Scientist: A phenylalanine on a target helix, near two tryptophans and several charged residues, marks this site. The target is the reverse transcriptase RNase H-like domain-containing protein of Austropuccinia psidii MF-1, and the binder is an antibody Fv, numbered sequentially along each chain.

Target: MKKIKYSLTNAPLLLIPDWKLPFKLYIDACDEGLGAALHQVQIVTEKPYEGPICFISRQIKPTGARYGASQMECLCLFWALEKLHYYLDGSMFEVITDFNALKSLLNMNTPNRQMLRWLISIQEYRGNMIIVHKAENIHKNSDGLSR

Starting Fv: VH: QVQLPESGPRLVKPSETLSLTCSVSGESVSSPFIYWTWIRQHPGKGLEWIGNIRYRSSANYSPSLKTRLTISIDTSKNQFYLRLNSATAADTAVYYCARKKFVFLDDGRTDLVIDVWGQGTTVTVSS VL: DIVMTQSPLSLPVTPGEPASISCRSSQSLVDSDGLILLDWYLQKPGQSPQLLIYLASNRFSGVPDRFSGSGSGTYFTLKISRVEAEDVGVYYCMQNDDYSATFGQGTKVEIK

In silico complex, binder last:
């Protein structure tokens, strides 16, 4: 059951985490906020089922210089890892993002102090974390088909 | 709820090593988002920052104590430690462990604050 | 090294009246992102310190709105608009960066 369709038709049934299985962490950032969903694929009634463990969100009120898209997605990942550390510490997981710039995090020439903070902490998960880019064109096609 | 009880010998002889344990409950010491901190308070005086450590990082030490000081983490026991070599009477104090943690500001900036303190443990260095 | 200097060191108060404590740093506490790295703590008698104010002016969760902080650069003020009996104790300012901290000497607030 897809996350969007599940949310529109039913209250989400949250899974209890299976600590032996990997997680999926979906992140999404924009100028107005940050969002993340923690999922897992478990065997339910003898079939694989992907379901949510929890959802987190945060509103951002930019009042001065705004972060660019890469900085906002980096902040979103940092924030999500911090909020969900209880689940992710010692676990394998995928980070699913529609943002490609996470690969450039290691090559920043002049990161500000905030970016450096975030990157240092994110890097502690590199051995456990796989960043997966979702194709942006798939989302646009899905939006058109929903008409 | 996070709690940080300190433990260790209450009396230490001069020249010996002062060793304290902070037992962390309600949170993992293996967090890359937390600076596990030691602070002390001498009798009738104010607070003095001693040092901190973040999981898988080098510790940071007060310059006045750096040559005698070791701070370390044990993830299997969920504890962090203070070792202060060559203790003197000047090391007599109440020792606190504390948590330094990120706060997220409404504009997307982050800061670090010391938001949780242990109860403190008194260590006396005396013959 | 940064030196933090509080004034006064002792502050007798009457309940219901305002109180003000100042803190000076030997160098600016404004970082490159515009954050003011100055925190205030209260240590009530027989208790561990507790955070009151961070980033010079932000009240920590659960702190009453009679507490306010202000200042930037090298001079900072903590104000209590109407002192209550439970506000007695020692107040500390602290310079706070990612890797270190320095406390002021403390200001003992007590009932006259």
């Amino acid at each position: 059951m897809k996350k969007i369709k599940y949310s529109l038709t039913n209250a989400p049934l949250l899974l209890i985490p299976d600590w032996k299985l990997p997680f999926k962490l979906y992140i999404d950032a924009c100028d107005e906020g940050l969002g993340a969903a923690l999922h897992q694929v478990q065997i339910v009634t003898e079939k694989p089922y992907e379901g949510p463990i929890c959802f987190i969100s945060r509103q951002i009120k930019p009042t001065g210089a705004r972060y660019g898209a890469s900085q906002m997605e980096c902040l979103c990942l940092f924030w999500a890892l911090e909020k969900l550390h209880y689940y992710l510490d010692g676990s394998m997981f995928e980070v699913i993002t529609d943002f490609n710039a996470l690969k450039s995090l290691l090559n920043m020439n002049t990161p500000n102090r905030q970016m450096l903070r975030w990157l240092i902490s994110i890097q502690e998960y590199r051995g456990n974390m796989i960043i997966v880019h979702k194709a942006e064109n798939i989302h646009k096609n899905s939006d058109g088909l929903s008409r | 709820q996070v709690q940080l009880p300190e433990s260790g010998p209450r009396l230490v002889k001069p020249s010996e090593t002062l060793s304290l344990t902070c037992s962390v409950s309600g949170e993992s010491v293996s967090s890359p988002f937390i600076y596990w901190t030691w602070i002390r308070q001498h009798p009738g005086k104010g607070l003095e920052w001693i040092g901190n450590i973040r999981y898988r990082s080098s510790a940071n030490y007060s310059p006045s104590l750096k040559t005698r000081l070791t701070i370390s983490i044990d993830t299997s026991k969920n504890q962090f430690y203070l070792r202060l070599n060559s203790a003197t009477a000047a090391d007599t104090a109440v020792y606190y462990c504390a948590r330094k943690k990120f706060v997220f500001l409404d504009d997307g900036r982050t800061d670090l604050v010391i938001d949780v303190w242990g109860q403190g443990t008194t260590v006396t260095v005396s013959s | 090294d940064i030196v933090m200097t509080q004034s006064p060191l002792s502050l007798p108060v009457t309940p219901g009246e305002p109180a003000s404590i100042s803190c000076r740093s030997s160098q600016s506490l404004v970082d490159s992102d515009g954050l003011i790295l100055l925190d205030w703590y209260l240590q009530k008698p027989g208790q561990s310190p507790q955070l009151l104010i961070y980033l010079a002016s932000n009240r920590f969760s659960g702190v009453p709105d009679r507490f306010s902080g202000s200042g930037s650069g090298t001079y900072f003020t903590l104000k209590i608009s109407r002192v209550e009996a439970e506000d007695v104790g020692v107040y500390y300012c602290m310079q706070n960066d990612d890797y270190s901290a320095t406390f002021g000497q403390g200001t003992k607030v007590e009932i006259k």

Colleague: That phenylalanine is target F78. All structures and outcomes here come from prediction, so real binding may differ.

Scientist: What about S to R at position 31 in VH, beside target H85, with D to E at position 33 in VL, beside target Q114?

Colleague: The pair is predicted to be tolerated, without gain. VH R31 forms a salt bridge with target E82, and VL E33 hydrogen-bonds to target Y67 and N112. VH P32 loses a hydrogen bond, perhaps offsetting these.

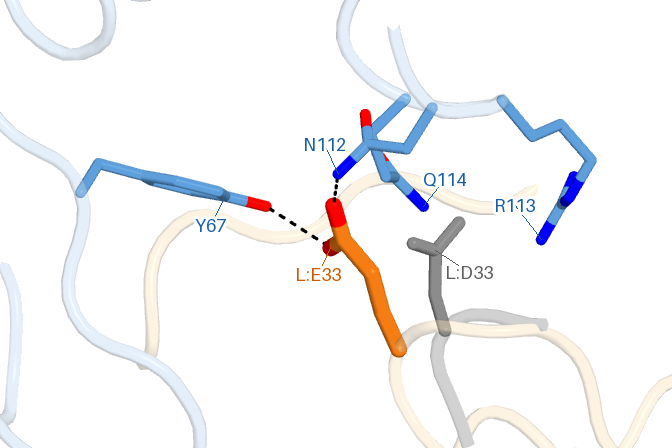
VL D33E near target Y67, N112 and Q114, with the old side chain gray, the new orange and the target blue. Only one of the repeated predictions is pictured each time, with dashes for its possible hydrogen bonds; some don't hold up in repeat predictions, and the text doesn't count them.

Scientist: And F to L at position 104 in VH? This CDR-H3 residue touches target R58, F78, W79, E82 and K83.

Colleague: It scores above the start and becomes the parent sequence. Leucine keeps the backbone hydrogen bond to R58 and reaches target I60 and L75, which probably suit its branched, nonpolar shape.

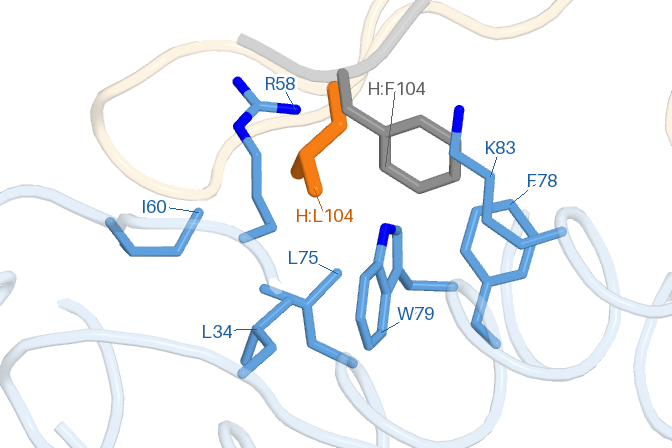
VH F104L among target R58, I60, L75 and W79.

Scientist: VH G108 now hydrogen-bonds to target Y67 through its backbone. What does G to F at position 108 do?

Colleague: It is predicted to be harmful. The ring reaches target L34, R58 and L75, but the antibody shifts and VH P32 loses its hold on target S121, E124 and Y125. This loop apparently cannot house the ring without moving.

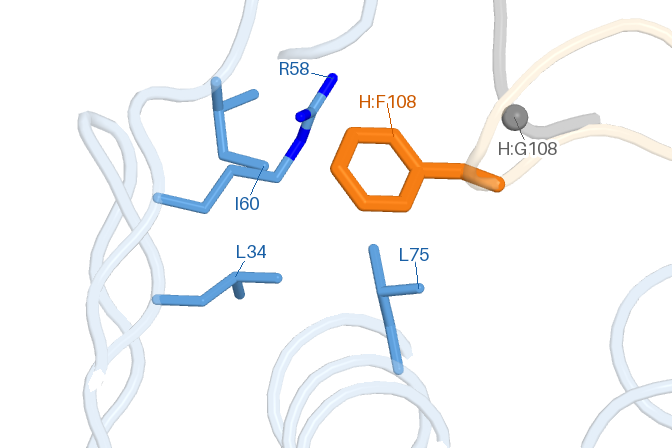
VH G108F near target L34, R58 and L75, with the old binder laid onto the new pose.

Scientist: Take two VH replacements: F to Y at position 33, against target F78, L81 and Y125, and R to E at position 109, near target R66.

Colleague: Together they score far below the parent sequence. E109 turns charge repulsion into a salt bridge, while Y33 bonds to the F78 backbone but loses L81. A hydroxyl may suit that hydrophobic spot poorly, though neither replacement is isolated.

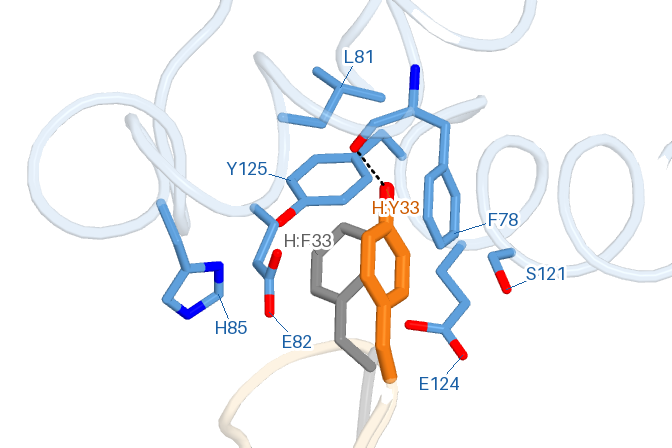
VH F33Y among target F78, L81, E82 and Y125.

Scientist: Consider, in VH, S to L at position 31, R to M at position 54 and F to D at position 102. The old residues respectively touch target H85, graze E124, and lie against F78 and R117.

Colleague: This step is predicted to be very damaging, and no reliable binding arrangement emerges. Placing a charge against F78 could be costly, but any of the three may contribute.

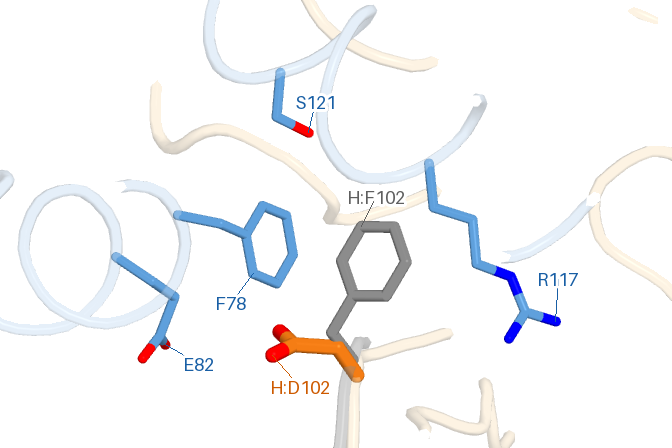
VH F102D near target F78 and R117, with the variant laid onto the earlier pose.

Scientist: How about F to T at position 102 in VH alone, at that same F78 and R117 contact?

Colleague: That is predicted to be harmless. Threonine keeps F78 and gives up R117, so the ring seems dispensable. The parent sequence stays.

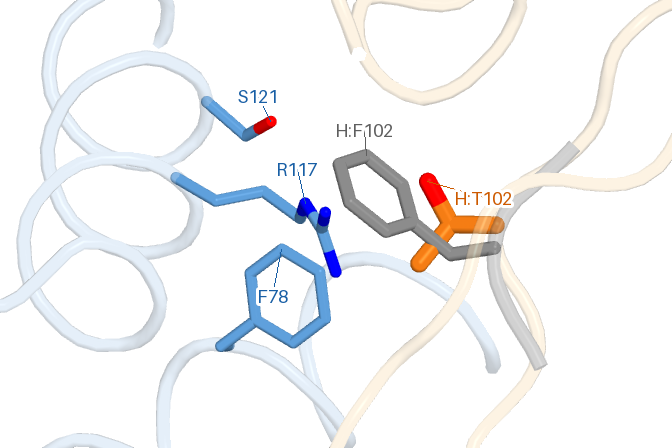
VH F102T beside target F78 and R117.

Scientist: In VL, what of D to E at position 31, which pairs with target R113, and A to G at position 101, which has no steady target contact?

Colleague: The result is superior by the score, and both carry forward. E31 keeps the salt bridge, and VH R54 gains one with target E124. Glutamate's reach or glycine's flexibility may improve the seating, but the contacts do not settle which.

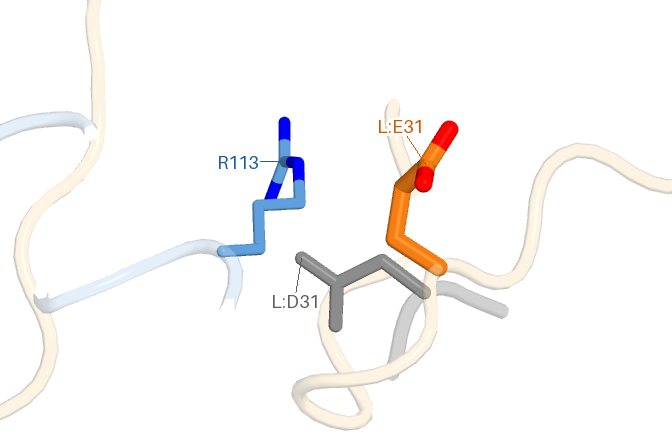
VL D31E facing target R113.

Scientist: Now VH takes L to Y at position 104 and G to F at position 108. The leucine touches target R58, I60, L75 and W79, and the glycine bonds to Y67.

Colleague: The combination is far inferior by the score. The antibody binds differently, with F108 against target I60, Y67, M72 and L75, and Y104 displaced to R117. Crowding within the loop is a plausible cause.

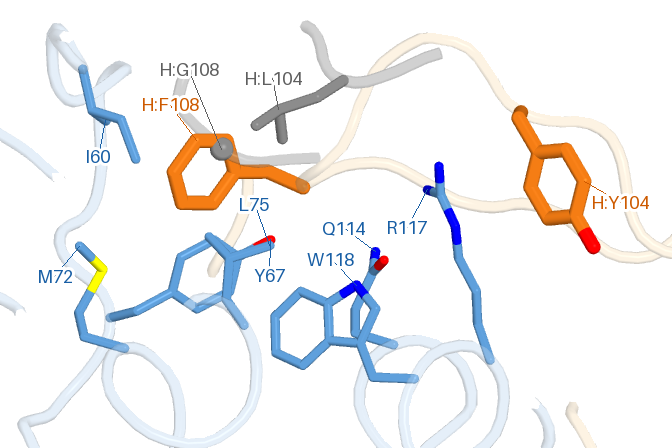
VH G108F and L104Y near target I60, Y67, L75 and R117.

Scientist: And just G to F at position 108 in VH, again at the Y67 contact, on this parent sequence?

Colleague: It is predicted to be very harmful. The ring finds target L34, R58, I60 and L75, but the antibody shifts again and VH P32 loses its bond to target S121. Local packing seems to come at the expense of CDR-H1.

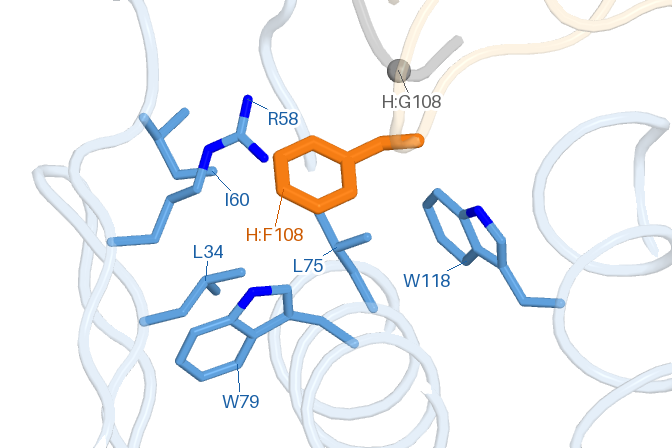
VH G108F near target L34, I60 and L75, with the old binder laid onto the new pose.

Scientist: What about just L to Y at position 104 in VH, where leucine touches target I60, L75 and W79?

Colleague: It scores level with the parent sequence and is not kept. Tyrosine meets target F78 and hydrogen-bonds to E82, while VH D106 loses its salt bridge with target R58. Gains and losses probably cancel.

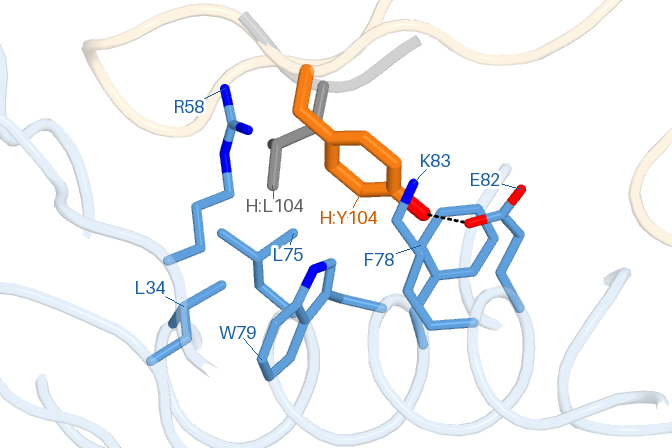
VH L104Y among target R58, F78, W79 and E82.

Scientist: Suppose VH has G to R at position 108, bonded to target Y67, and R to L at position 109, touching target R66 and Q114.

Colleague: That scores far below the parent sequence. R108 bonds to the backbone of target D31, and L109 only brushes Y67. Charge beside target I60 and M72 may be unfavorable, as may the lost Q114 contact.

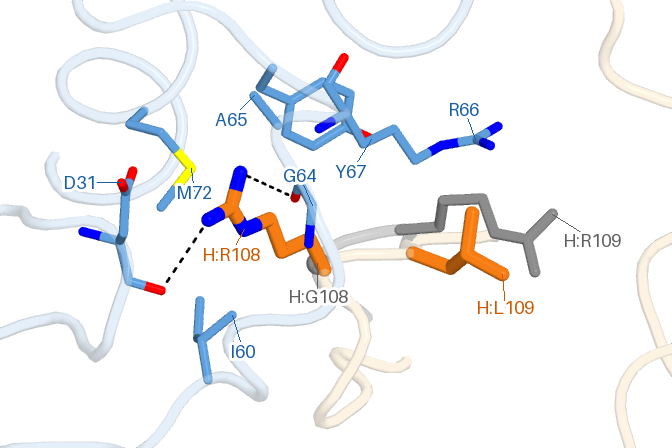
VH G108R and R109L near target D31, I60, R66 and Y67.

Scientist: VH S57, in CDR-H2, grazes target E124. What does S to T at position 57 do?

Colleague: It is predicted to be tolerated, leaving the parent sequence unchanged. Threonine remains peripheral, which likely explains the lack of effect, although VH R54 loses its salt bridge.

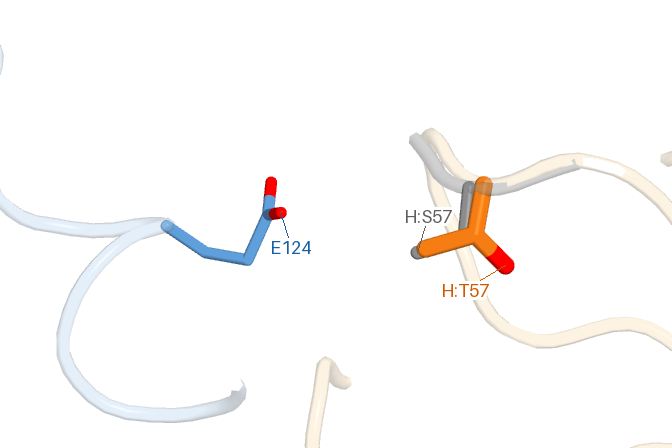
VH S57T near target E124.

Scientist: Consider, in VH, L to Y at position 104, D to S at position 107 and G to F at position 108. L104 touches target L75 and W79, D107 skims I60, T63 and R66, and G108 bonds to Y67.

Colleague: The prediction is that this is severely damaging. S107 bonds to target R58, but the binding arrangement changes and Y104 again lands on R117. Serine apparently does not relieve the crowding.

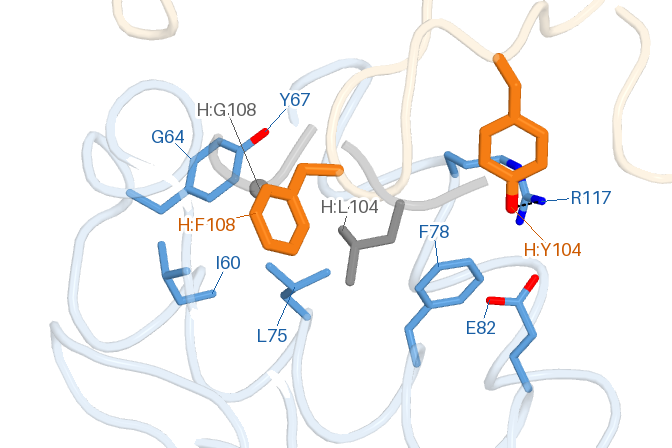
VH G108F and L104Y near target I60, Y67, L75 and R117.

Scientist: And, in VH, F to T at position 102, L to Y at position 104 and G to F at position 108? The old residues touch target F78 and R117, L75 and W79, and Y67, respectively.

Colleague: This is predicted to be advantageous, and all three enter the parent sequence. T102 touches target F78, Y104 lies against W79 and bonds to E82, and F108 nestles among D31, L34, I60, Y67, M72 and L75. Only T102 separates this from the earlier two-ring step, so its smaller size probably lets the loop seat both rings.

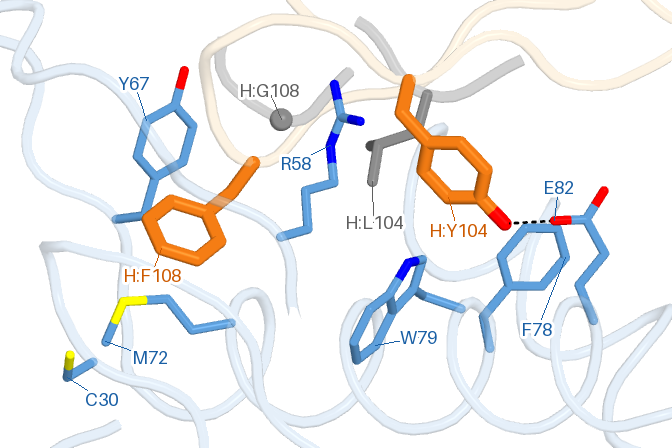
VH L104Y and G108F among target R58, Y67, M72, W79 and E82.

Scientist: What about F to G at position 108 in VH, in that pocket, with E to D at position 31 in VL, opposite target R113?

Colleague: The pair is inferior by the score. The salt bridge survives, but glycine only skims the pocket. Lost packing is the likelier cause, though the aspartate may contribute.

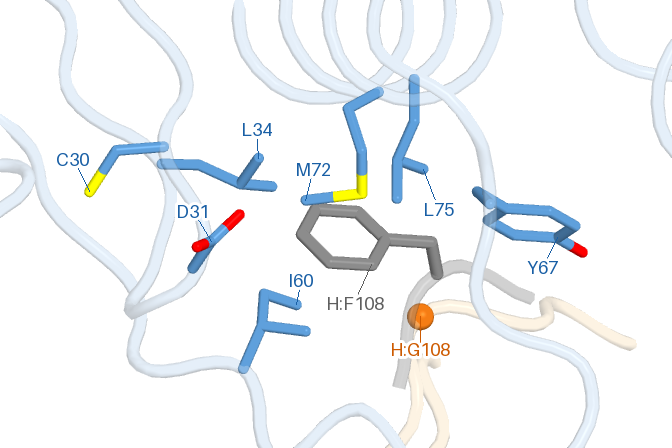
VH F108G near target L34, I60, Y67, M72 and L75.

Scientist: Take, in VH, T to F at position 102, Y to F at position 104 and F to G at position 108. These currently touch target F78, W79 and E82, and the pocket.

Colleague: It scores below the parent sequence. F102 regains target R117, but that apparently cannot make up for the emptied pocket and the lost hydrogen bond to E82.

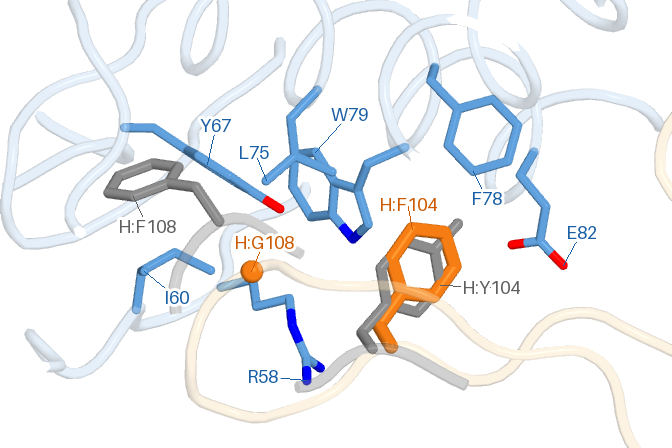
VH Y104F and F108G near target I60, L75, W79 and E82.

Scientist: And, in VH, P to D at position 32, F to L at position 33 and T to A at position 110? The first two cover target H85, S121 and Y125, while T110 bonds to Q114, R117 and W118.

Colleague: That is predicted to be highly damaging, with no dependable complex modelled. Losing CDR-H1 shape and threonine's hydrogen bonds together may remove too much support, but their shares are unknown.

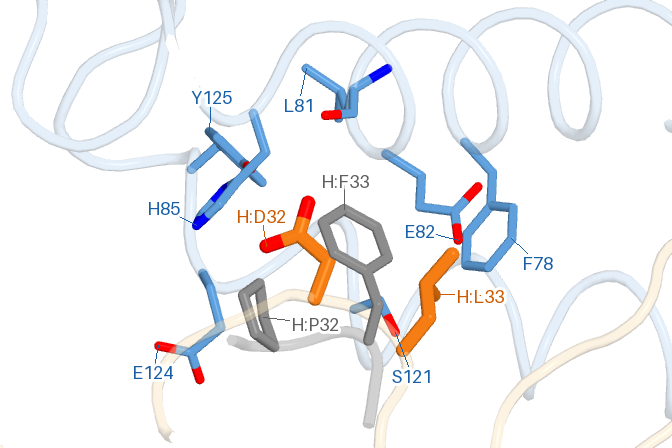
VH F33L and P32D near target F78, H85 and Y125, with the variant laid onto the earlier pose.

Scientist: Which design is best overall?

Colleague: The one with VH T102, Y104 and F108 and VL E31 and G101. It scores far above the start, with a confidently predicted interface.

Final Fv: VH: QVQLPESGPRLVKPSETLSLTCSVSGESVSSPFIYWTWIRQHPGKGLEWIGNIRYRSSANYSPSLKTRLTISIDTSKNQFYLRLNSATAADTAVYYCARKKTVYLDDFRTDLVIDVWGQGTTVTVSS VL: DIVMTQSPLSLPVTPGEPASISCRSSQSLVESDGLILLDWYLQKPGQSPQLLIYLASNRFSGVPDRFSGSGSGTYFTLKISRVEAEDVGVYYCMQNDDYSGTFGQGTKVEIK

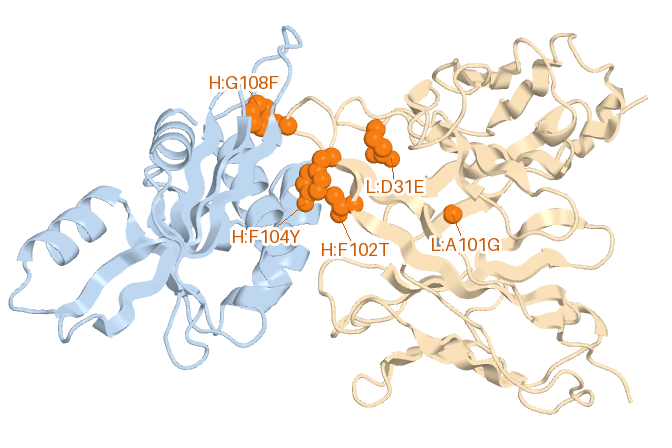
The final complex, with the target pale blue, the binder pale orange and side chains differing from the start as orange spheres.

Scientist: So what does this target want?

Colleague: The predictions favor a ring at VH 108 in the pocket of target L34, I60, M72 and L75, provided VH 102 is small and neutral, as threonine is. Tyrosine at VH 104 then spans target W79 and E82. VH P32 and F33 cover the patch around target H85 and Y125, VH T110 hydrogen-bonds to target Q114, R117 and W118, and acidic VL 31, 33 and 98 meet target R113. Avoid rings at both VH 102 and 108. Be wary too of charges at VH 32, 102 or 108 and of replacing VH F33, R109 or T110, although those score poorly only in combined steps.